Researcher: The target is the bacterial UPF0311 protein D6760_02620: MSVLRVPEGPPHLVPLFEMSVDLAAPEIIGPVPEGVRMNLYVTGGWFRGERISGKVLPVGGDWLTLRADGVGQLDVRATVETDDGALVYTWYSGLLYLGEEQRRALERGEMPGGPFRLVTAPMYRTADSRYAWLNQVMAVGRGWSDGSTVEYRVFAVDPAGD

The starting binder is a 66-residue minibinder: MRKINEQERQVGKRMMKRNNIKTEKEIRKYIQEQIDLWRVYNGDEGLEVFLGVAAYMAAMLMAALQ

A model of the two together, with the target as the first chain:
């Protein structure tokens, strides 16, 4: 078999920041062909990292689809503001997972409680020269939610081929 | 089961207003209509997932009824 030229092993992940996002109670549109359509609007939050820190602006949201297989499909757009006044746009897809006990609650006709685990792939854009390096970052996030707050640990995927 | 908070109660109030829901009987009818609509799209596939959401919607509506 031919050997791939890409280096073996997992991509190197570099910590970028941790983040907490506050959400309003969901606006539930209801059943549509792809699942349950619901929107979760951002009301605030914070983020903190070695190279960038600040607050989550109270705009944007998650246009979430809860699929028939129990997986949530995230579709997020948000804006953050750094401590020194830069605006950064972020958008991402991701998946929200139900654990075994949460699925059993659904089978009993109960609304499951958290925590809900998430994995995300955020992208960033800013015109601020201090943070323009973010325009070249591909990231992954691991998340946790209780429905009213979402917490993330976000990592840059290091493109270095050394 | 987690108790409905004030934000969720306000969601319920908006749902009642949009759908002209004023009574518990009307809440049950609305929820059944949502279940019926799920079945239009998915049949019985994933019904337990939607029933969890429907219970949450019902709880928000019941909280708002007061």
């Amino acid at each position: 078999m031919s050997v791939l030229r890409v280096p073996e092993g997992p991509p190197h992940l570099v910590p970028l920041f941790e983040m907490s996002v506050d959400l309003a109670a969901p606006e539930i549109i209801g059943p549509v062909p792809e699942g349950v359509r619901m929107n979760l609007y951002v009301t605030g939050g914070w983020f903190r990292g070695e190279r960038i820190s600040g607050k989550v602006l109270p705009v944007g949201g998650d246009w979430l689809t809860l699929r028939a297989d129990g997986v949530g499909q995230l579709d997020v757009r948000a804006t953050v503001e750094t401590d020194d006044g830069a605006l950064v746009y972020t958008w991402y897809s991701g998946l929200l997972y139900l654990g075994e006990e949460q699925r059993r609650a659904l089978e009993r006709g109960e609304m499951p409680g958290g925590p809900f685990r998430l994995v995300t792939a955020p992208m960033y854009r800013t015109a601020d020269s201090r943070y323009a390096w973010l325009n070249q970052v591909m990231a992954v996030g691991r998340g946790w939610s209780d429905g009213s707050t979402v917490e993330y640990r976000v990592f840059a995927v290091d493109p270095a081929g050394d | 089961m987690r108790k409905i908070n004030e934000q969720e109660r306000q969601v319920g109030k908006r749902m009642m207003k949009r759908n002209n829901i004023k009574t518990e009987k009307e809440i049950r009818k609305y929820i059944q209509e949502q279940i019926d609509l799920w079945r239009v799209y998915n049949g019985d596939e994933g019904l337990e997932v939607f029933l969890g959401v429907a219970a949450y919607m019902a709880a928000m509506l019941m909280a708002a009824l007061q």

Where do they meet?

Modeller: Three binder helices cover a largely nonpolar target surface around Ile28, Pro31, Val36 and Leu66, bordered by Ala25, Glu27 and the stretch from Leu106 to Met111. All structures and outcomes here are computed, not measured.

Researcher: The first step puts leucine in place of binder Met1, aspartate in place of Tyr41, histidine in place of Val49 and leucine in place of Phe50. Met1 has no steady contact; the others cover target Pro31 to Pro33, Val36 and Leu66. What is the impact on binding?

Modeller: Strongly negative, most likely. No reliable pose emerges, perhaps because polar groups replace nonpolar packing.

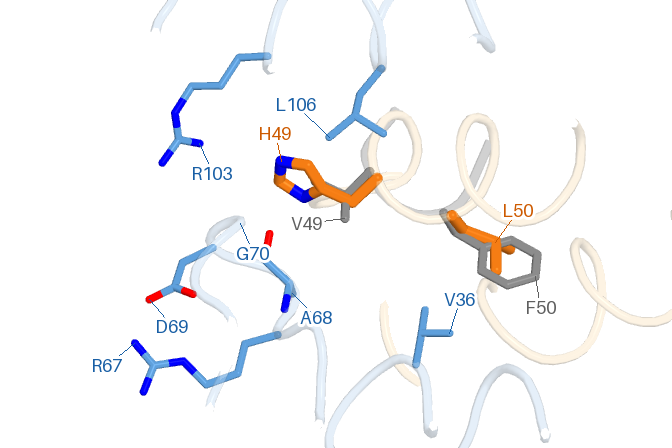
Histidine in place of Val49 and leucine in place of Phe50 near target Val36 and Gly70, with old side chains gray, new ones orange and target residues blue. These views use one predicted model apiece and draw its polar contacts as dashes; the text counts only contacts that most of the models share.

Researcher: How does predicted affinity change with phenylalanine in place of binder Asn42, which grazes target Pro33 and Ala68?

Modeller: It holds steady. The ring rests on target Glu34, Gly35 and Ala68, but that extra packing apparently adds little.

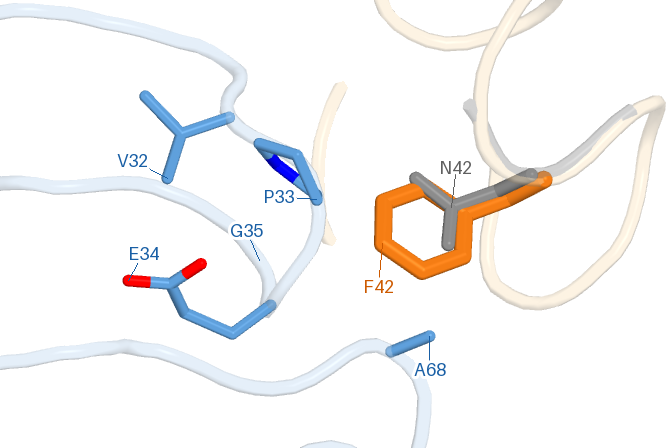
Phenylalanine in place of Asn42, beside target Glu34, Gly35 and Ala68.

Researcher: Now alanine in place of binder Val11, arginine in place of Tyr41, histidine in place of Glu45 and tyrosine in place of Phe50. The originals touch target Ala25, Pro31 to Pro33, Ala68 (faintly) and Val36. Is stronger binding predicted?

Modeller: No, it appears far weaker, with no dependable pose. Charge and a hydroxyl may suit the proline and valine patch poorly.

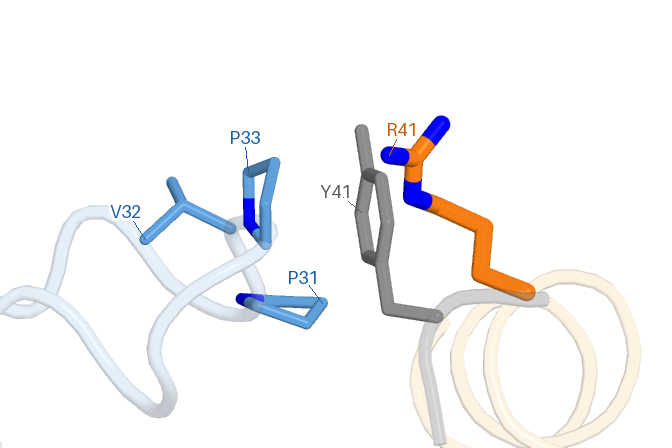
Arginine in place of Tyr41, beside target Pro31 to Pro33.

Researcher: Take threonine in place of binder Glu8, glutamine in place of Leu37, lysine in place of Glu45 and phenylalanine in place of Tyr56. The first three touch target Ala25, Pro31 and, lightly, Ala68; Tyr56 meets Pro26, Ile28 and Met111. Should binding be kept, gained or lost?

Modeller: Some is likely lost. Most contacts persist, but binder Thr8 only brushes target Ala25, and binder Glu48 lies near target Glu107, where like charges may repel.

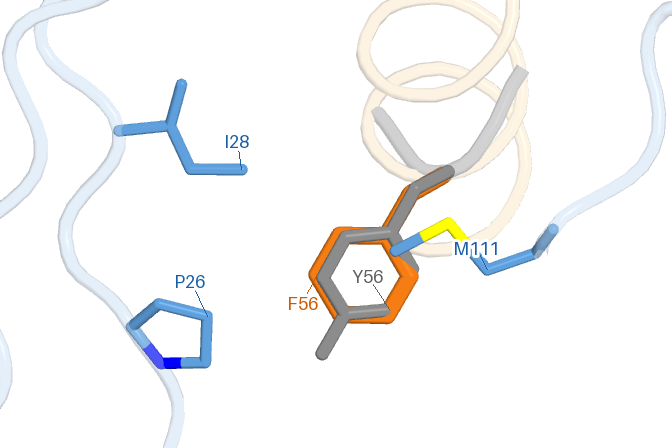
Phenylalanine in place of Tyr56, beside target Pro26, Ile28 and Met111.

Researcher: Consider isoleucine in place of binder Val11, isoleucine in place of Trp38, tyrosine in place of Glu45 and tryptophan in place of Val49. Trp38 spans target Pro31, Gly35, Val36 and Ala68; the others touch Ala25, Ala68 (slightly) and Leu66. Does this bind more tightly than the parent, our best design so far?

Modeller: No, predicted binding is weaker and the pose uncertain. Isoleucine may not cover what the broad tryptophan ring does.

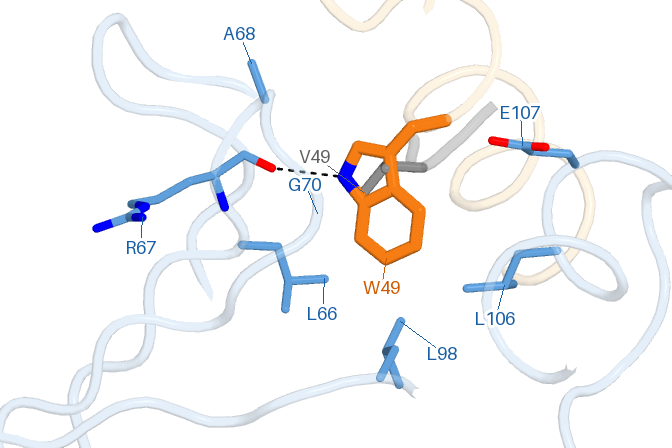
Tryptophan in place of Val49, near target Leu66, Gly70 and Leu106.

Researcher: What is the impact of arginine in place of binder Gln7, phenylalanine in place of Tyr41, alanine in place of Gly46 and proline in place of Val49? Gln7 hydrogen-bonds to target Ala25's backbone; the rest meet Pro31 to Pro33, Ala68 (barely) and Leu66.

Modeller: Very negative, most likely, without a trustworthy pose. Proline could distort the third helix, though no mutation is isolated.

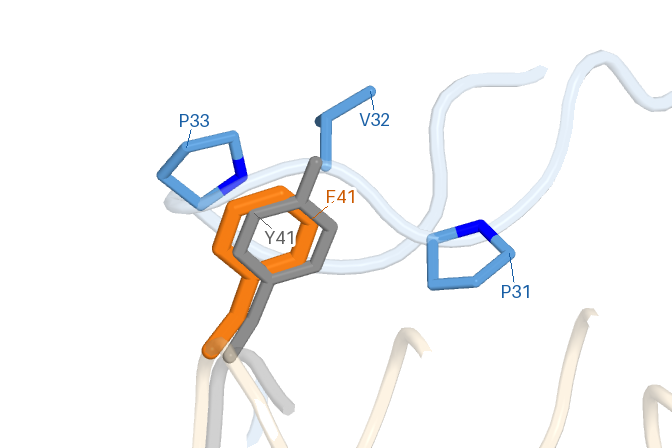
Phenylalanine in place of Tyr41, beside target Pro31 to Pro33.

Researcher: Describe predicted affinity with only glutamate in place of binder Gln7, the partner of target Ala25.

Modeller: It stays level, so the starting design remains the parent. The hydrogen bond survives, presumably because both side chains can accept one.

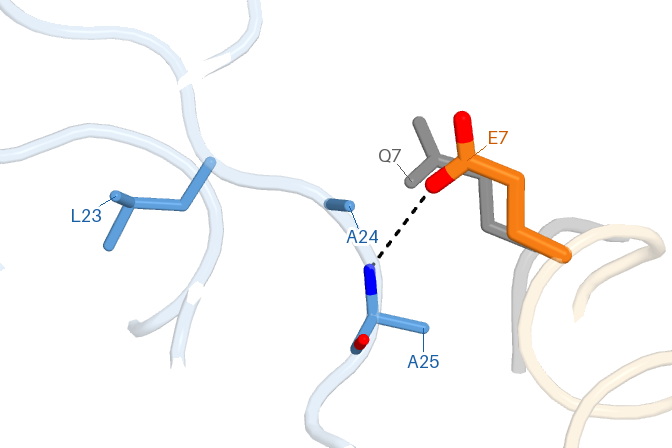
Glutamate in place of Gln7, beside target Ala24 and Ala25.

Researcher: Is stronger binding predicted with histidine in place of binder Asn42, which skims target Pro33 and Ala68?

Modeller: Yes, it appears stronger, and this becomes the parent. Histidine packs against target Pro33 and hydrogen-bonds to the Val32 backbone. Phenylalanine's ring cannot make that bond, which probably explains the difference.

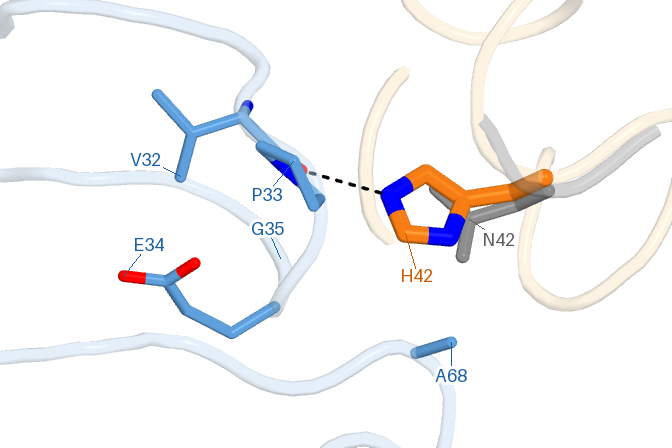
Histidine in place of Asn42, beside target Val32 and Pro33.

Researcher: Next, threonine in place of binder Asn5, serine in place of Gln7, serine in place of Glu48 and alanine in place of Gly52. Asn5 has no steady partner, Gln7 bonds to target Ala25, Glu48 rests on Leu106, and Gly52 grazes Leu106 and Gly109 to Met111. Is binding expected to hold, rise or fall?

Modeller: It is likely to rise, and all four carry forward. Binder Thr5 stays free and Ser7 keeps the bond. Binder Ser48 bonds to target Leu106's backbone and packs against Glu107, plausibly easing repulsion. Binder Ala52 nestles against target Gly109 to Met111, with a backbone-to-backbone hydrogen bond to Gly109. Small side chains may allow a closer approach, but the credit cannot be divided.

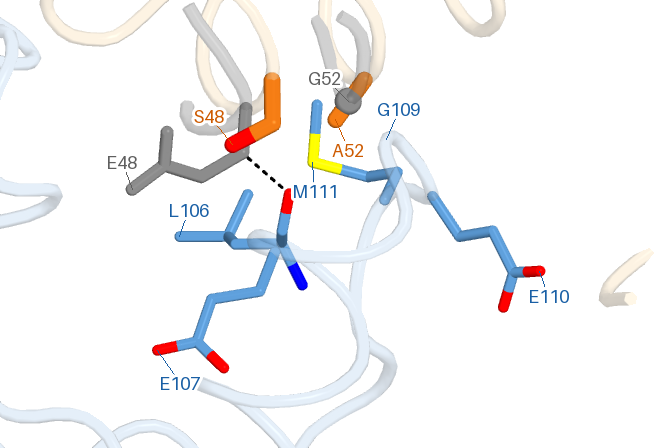
Alanine in place of Gly52 and serine in place of Glu48, near target Leu106, Glu107 and Gly109 to Met111.

Researcher: Does glycine in place of binder Ala55, which has no lasting target contact, tighten binding?

Modeller: No, predicted binding is essentially unchanged, and the parent stays. Glycine makes no steady contact either.

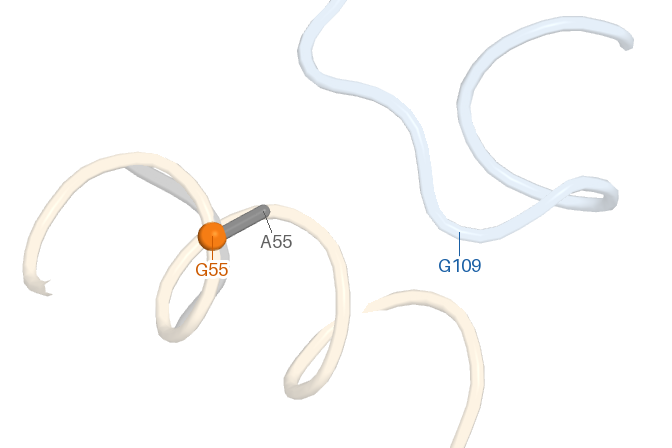
Glycine in place of Ala55, near target Gly109.

Researcher: Now leucine in place of binder Arg18, glutamine in place of Leu37, leucine in place of Tyr41 and tryptophan in place of Ser48. Arg18 forms a salt bridge with target Glu27, Leu37 and Tyr41 share Pro31, and Ser48 bonds to Leu106. What is the impact?

Modeller: Sharply negative, most likely. Binder Gln37 gains a bond to target Pro31's backbone and Trp48 reaches target Leu98 and Arg103. However, the bridge and the Leu106 bond vanish, and binder Ala52 loses its packing on target Gly109 and Glu110, possibly pushed off by tryptophan.

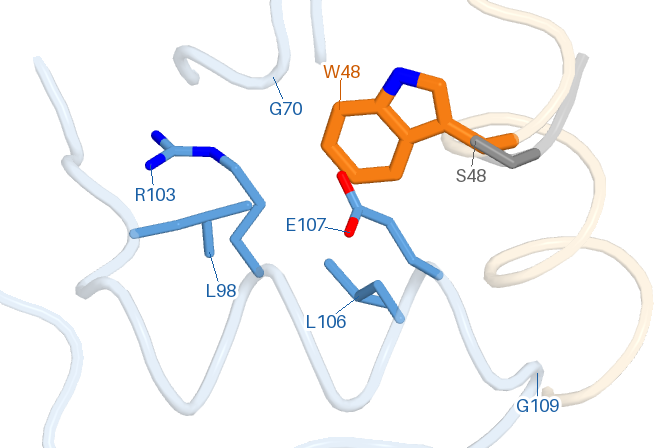
Tryptophan in place of Ser48, near target Leu98, Arg103, Leu106 and Glu107.

Researcher: Describe predicted affinity with lysine in place of binder Val11, alanine in place of Arg18, phenylalanine in place of Tyr41 and asparagine in place of Leu51. In order, these touch target Ala25, Glu27, Pro31 to Pro33 and, faintly, Gly109.

Modeller: It falls. Binder Phe41 keeps its contacts and Lys11 adds target Pro26. But target Glu27 loses its bridges to both binder Arg18 and Arg14, and target Ile28 loses binder Val53 and Met60, which together may explain the drop.

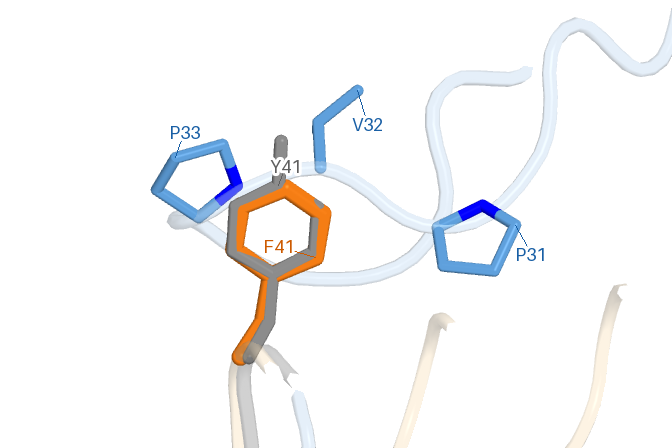
Phenylalanine in place of Tyr41, beside target Pro31 to Pro33.

Researcher: Take threonine in place of binder Ser7, tyrosine in place of Arg18, methionine in place of Leu37 and glutamine in place of Ala52, whose target partners are Ala25, Glu27, Pro31 and Gly109 to Met111. Is stronger binding predicted?

Modeller: No, it appears much weaker, with no convincing pose. Tyrosine cannot form the salt bridge, and glutamine may crowd the target loop.

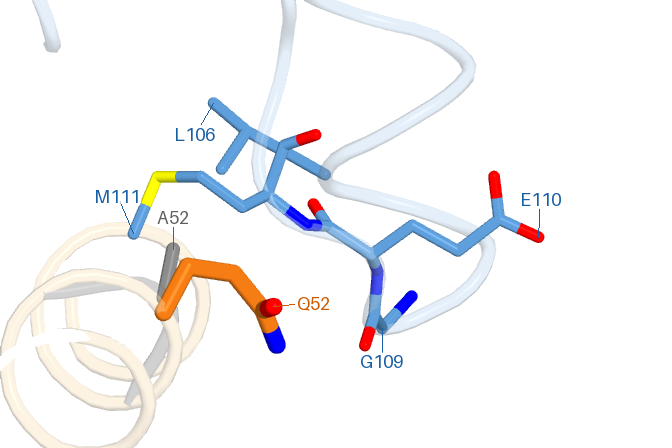
Glutamine in place of Ala52, near target Gly109 to Met111.

Researcher: What about leucine in place of binder Ser7, serine in place of Val11, phenylalanine in place of Leu37 and asparagine in place of Gly46? The first two contact target Ala25, the others Pro31 and, marginally, Ala68. Is binding kept, gained or lost?

Modeller: Much is likely lost. Binder Ser11 bonds to target Pro26's backbone and Asn46 packs on target Ala68, but leucine cannot keep the Ala25 bond. Binder Arg14, His42 and Met60 also lose contacts, suggesting a shifted fit.

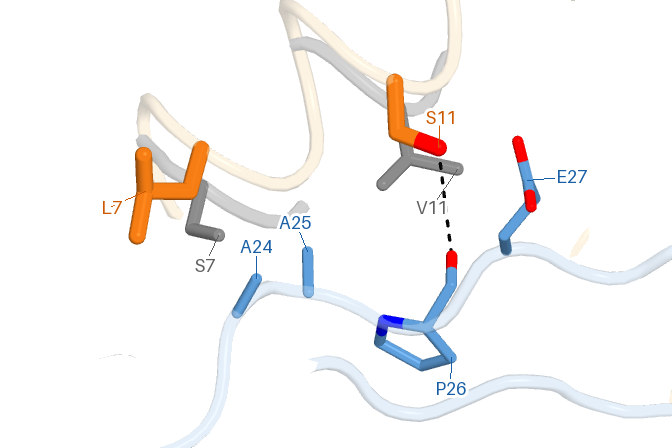
Serine in place of Val11 and leucine in place of Ser7, near target Ala25 and Pro26.

Researcher: Consider glutamine in place of binder Glu8, leucine in place of Arg18, arginine in place of Ala52 and phenylalanine in place of Tyr56. Their target partners include Ala25, Glu27, Gly109 and Ile28, respectively. Is binding tighter than the parent's?

Modeller: No, it is predicted to be far weaker, and the pose is unresolved. Again, a missing bridge and bulk at binder position 52 are plausible causes.

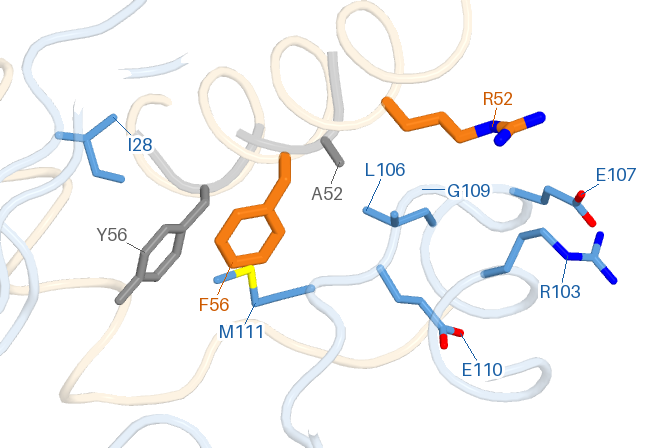
Arginine in place of Ala52 and phenylalanine in place of Tyr56, near target Ile28 and Gly109 to Met111.

Researcher: And the impact of histidine in place of binder Trp38, isoleucine in place of His42, lysine in place of Ser48 and tyrosine in place of Ala52? Trp38 covers target Pro31 and Val36; the others bond to the Val32, Leu106 and Gly109 backbones.

Modeller: Heavily negative, most likely, with no credible pose. Less packing, lost hydrogen bonds and crowding could all contribute.

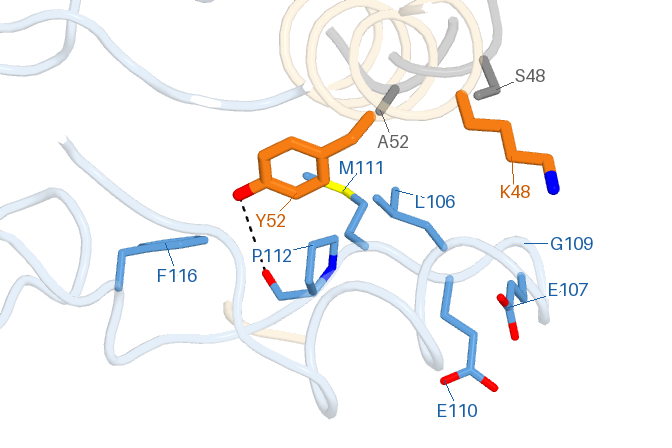
Tyrosine in place of Ala52 and lysine in place of Ser48, near target Leu106, Glu107 and Gly109 to Met111.

Researcher: Which design is best overall?

Modeller: The one from step nine, carrying Thr5, Ser7, His42, Ser48 and Ala52. It is predicted to bind far better than the start, with a confidently modelled interface: MRKITESERQVGKRMMKRNNIKTEKEIRKYIQEQIDLWRVYHGDEGLSVFLAVAAYMAAMLMAALQ

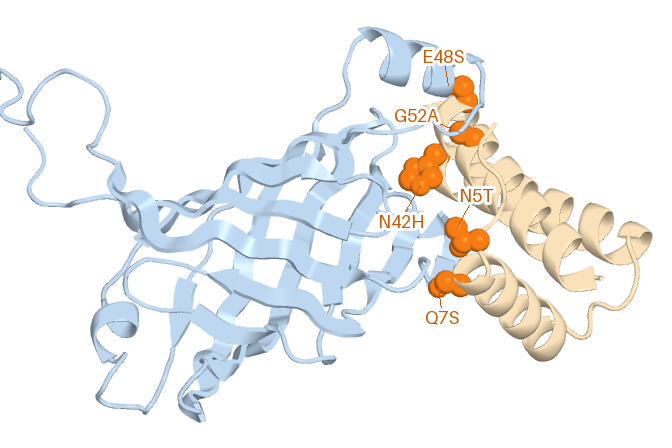
The final complex, with the target pale blue, the binder pale orange and side chains that differ from the start as orange spheres.

Researcher: What does this target want from a binder?

Modeller: The predictions favor a nonpolar core: binder Leu37, Trp38, Tyr41 and Phe50 around target Pro31, Val49 on target Leu66, and binder Val53, Tyr56, Met57 and Met60 on target Ile28. At the rim, they favor binder Arg14 and Arg18 beside target Glu27, a hydrogen-bonding side chain at binder position 7, histidine at 42, and small residues at 48 and 52 against target Leu106 to Met111. They disfavor charge in the core, removing Arg18, and bulk at 48 or 52, though those warnings come from combined mutations.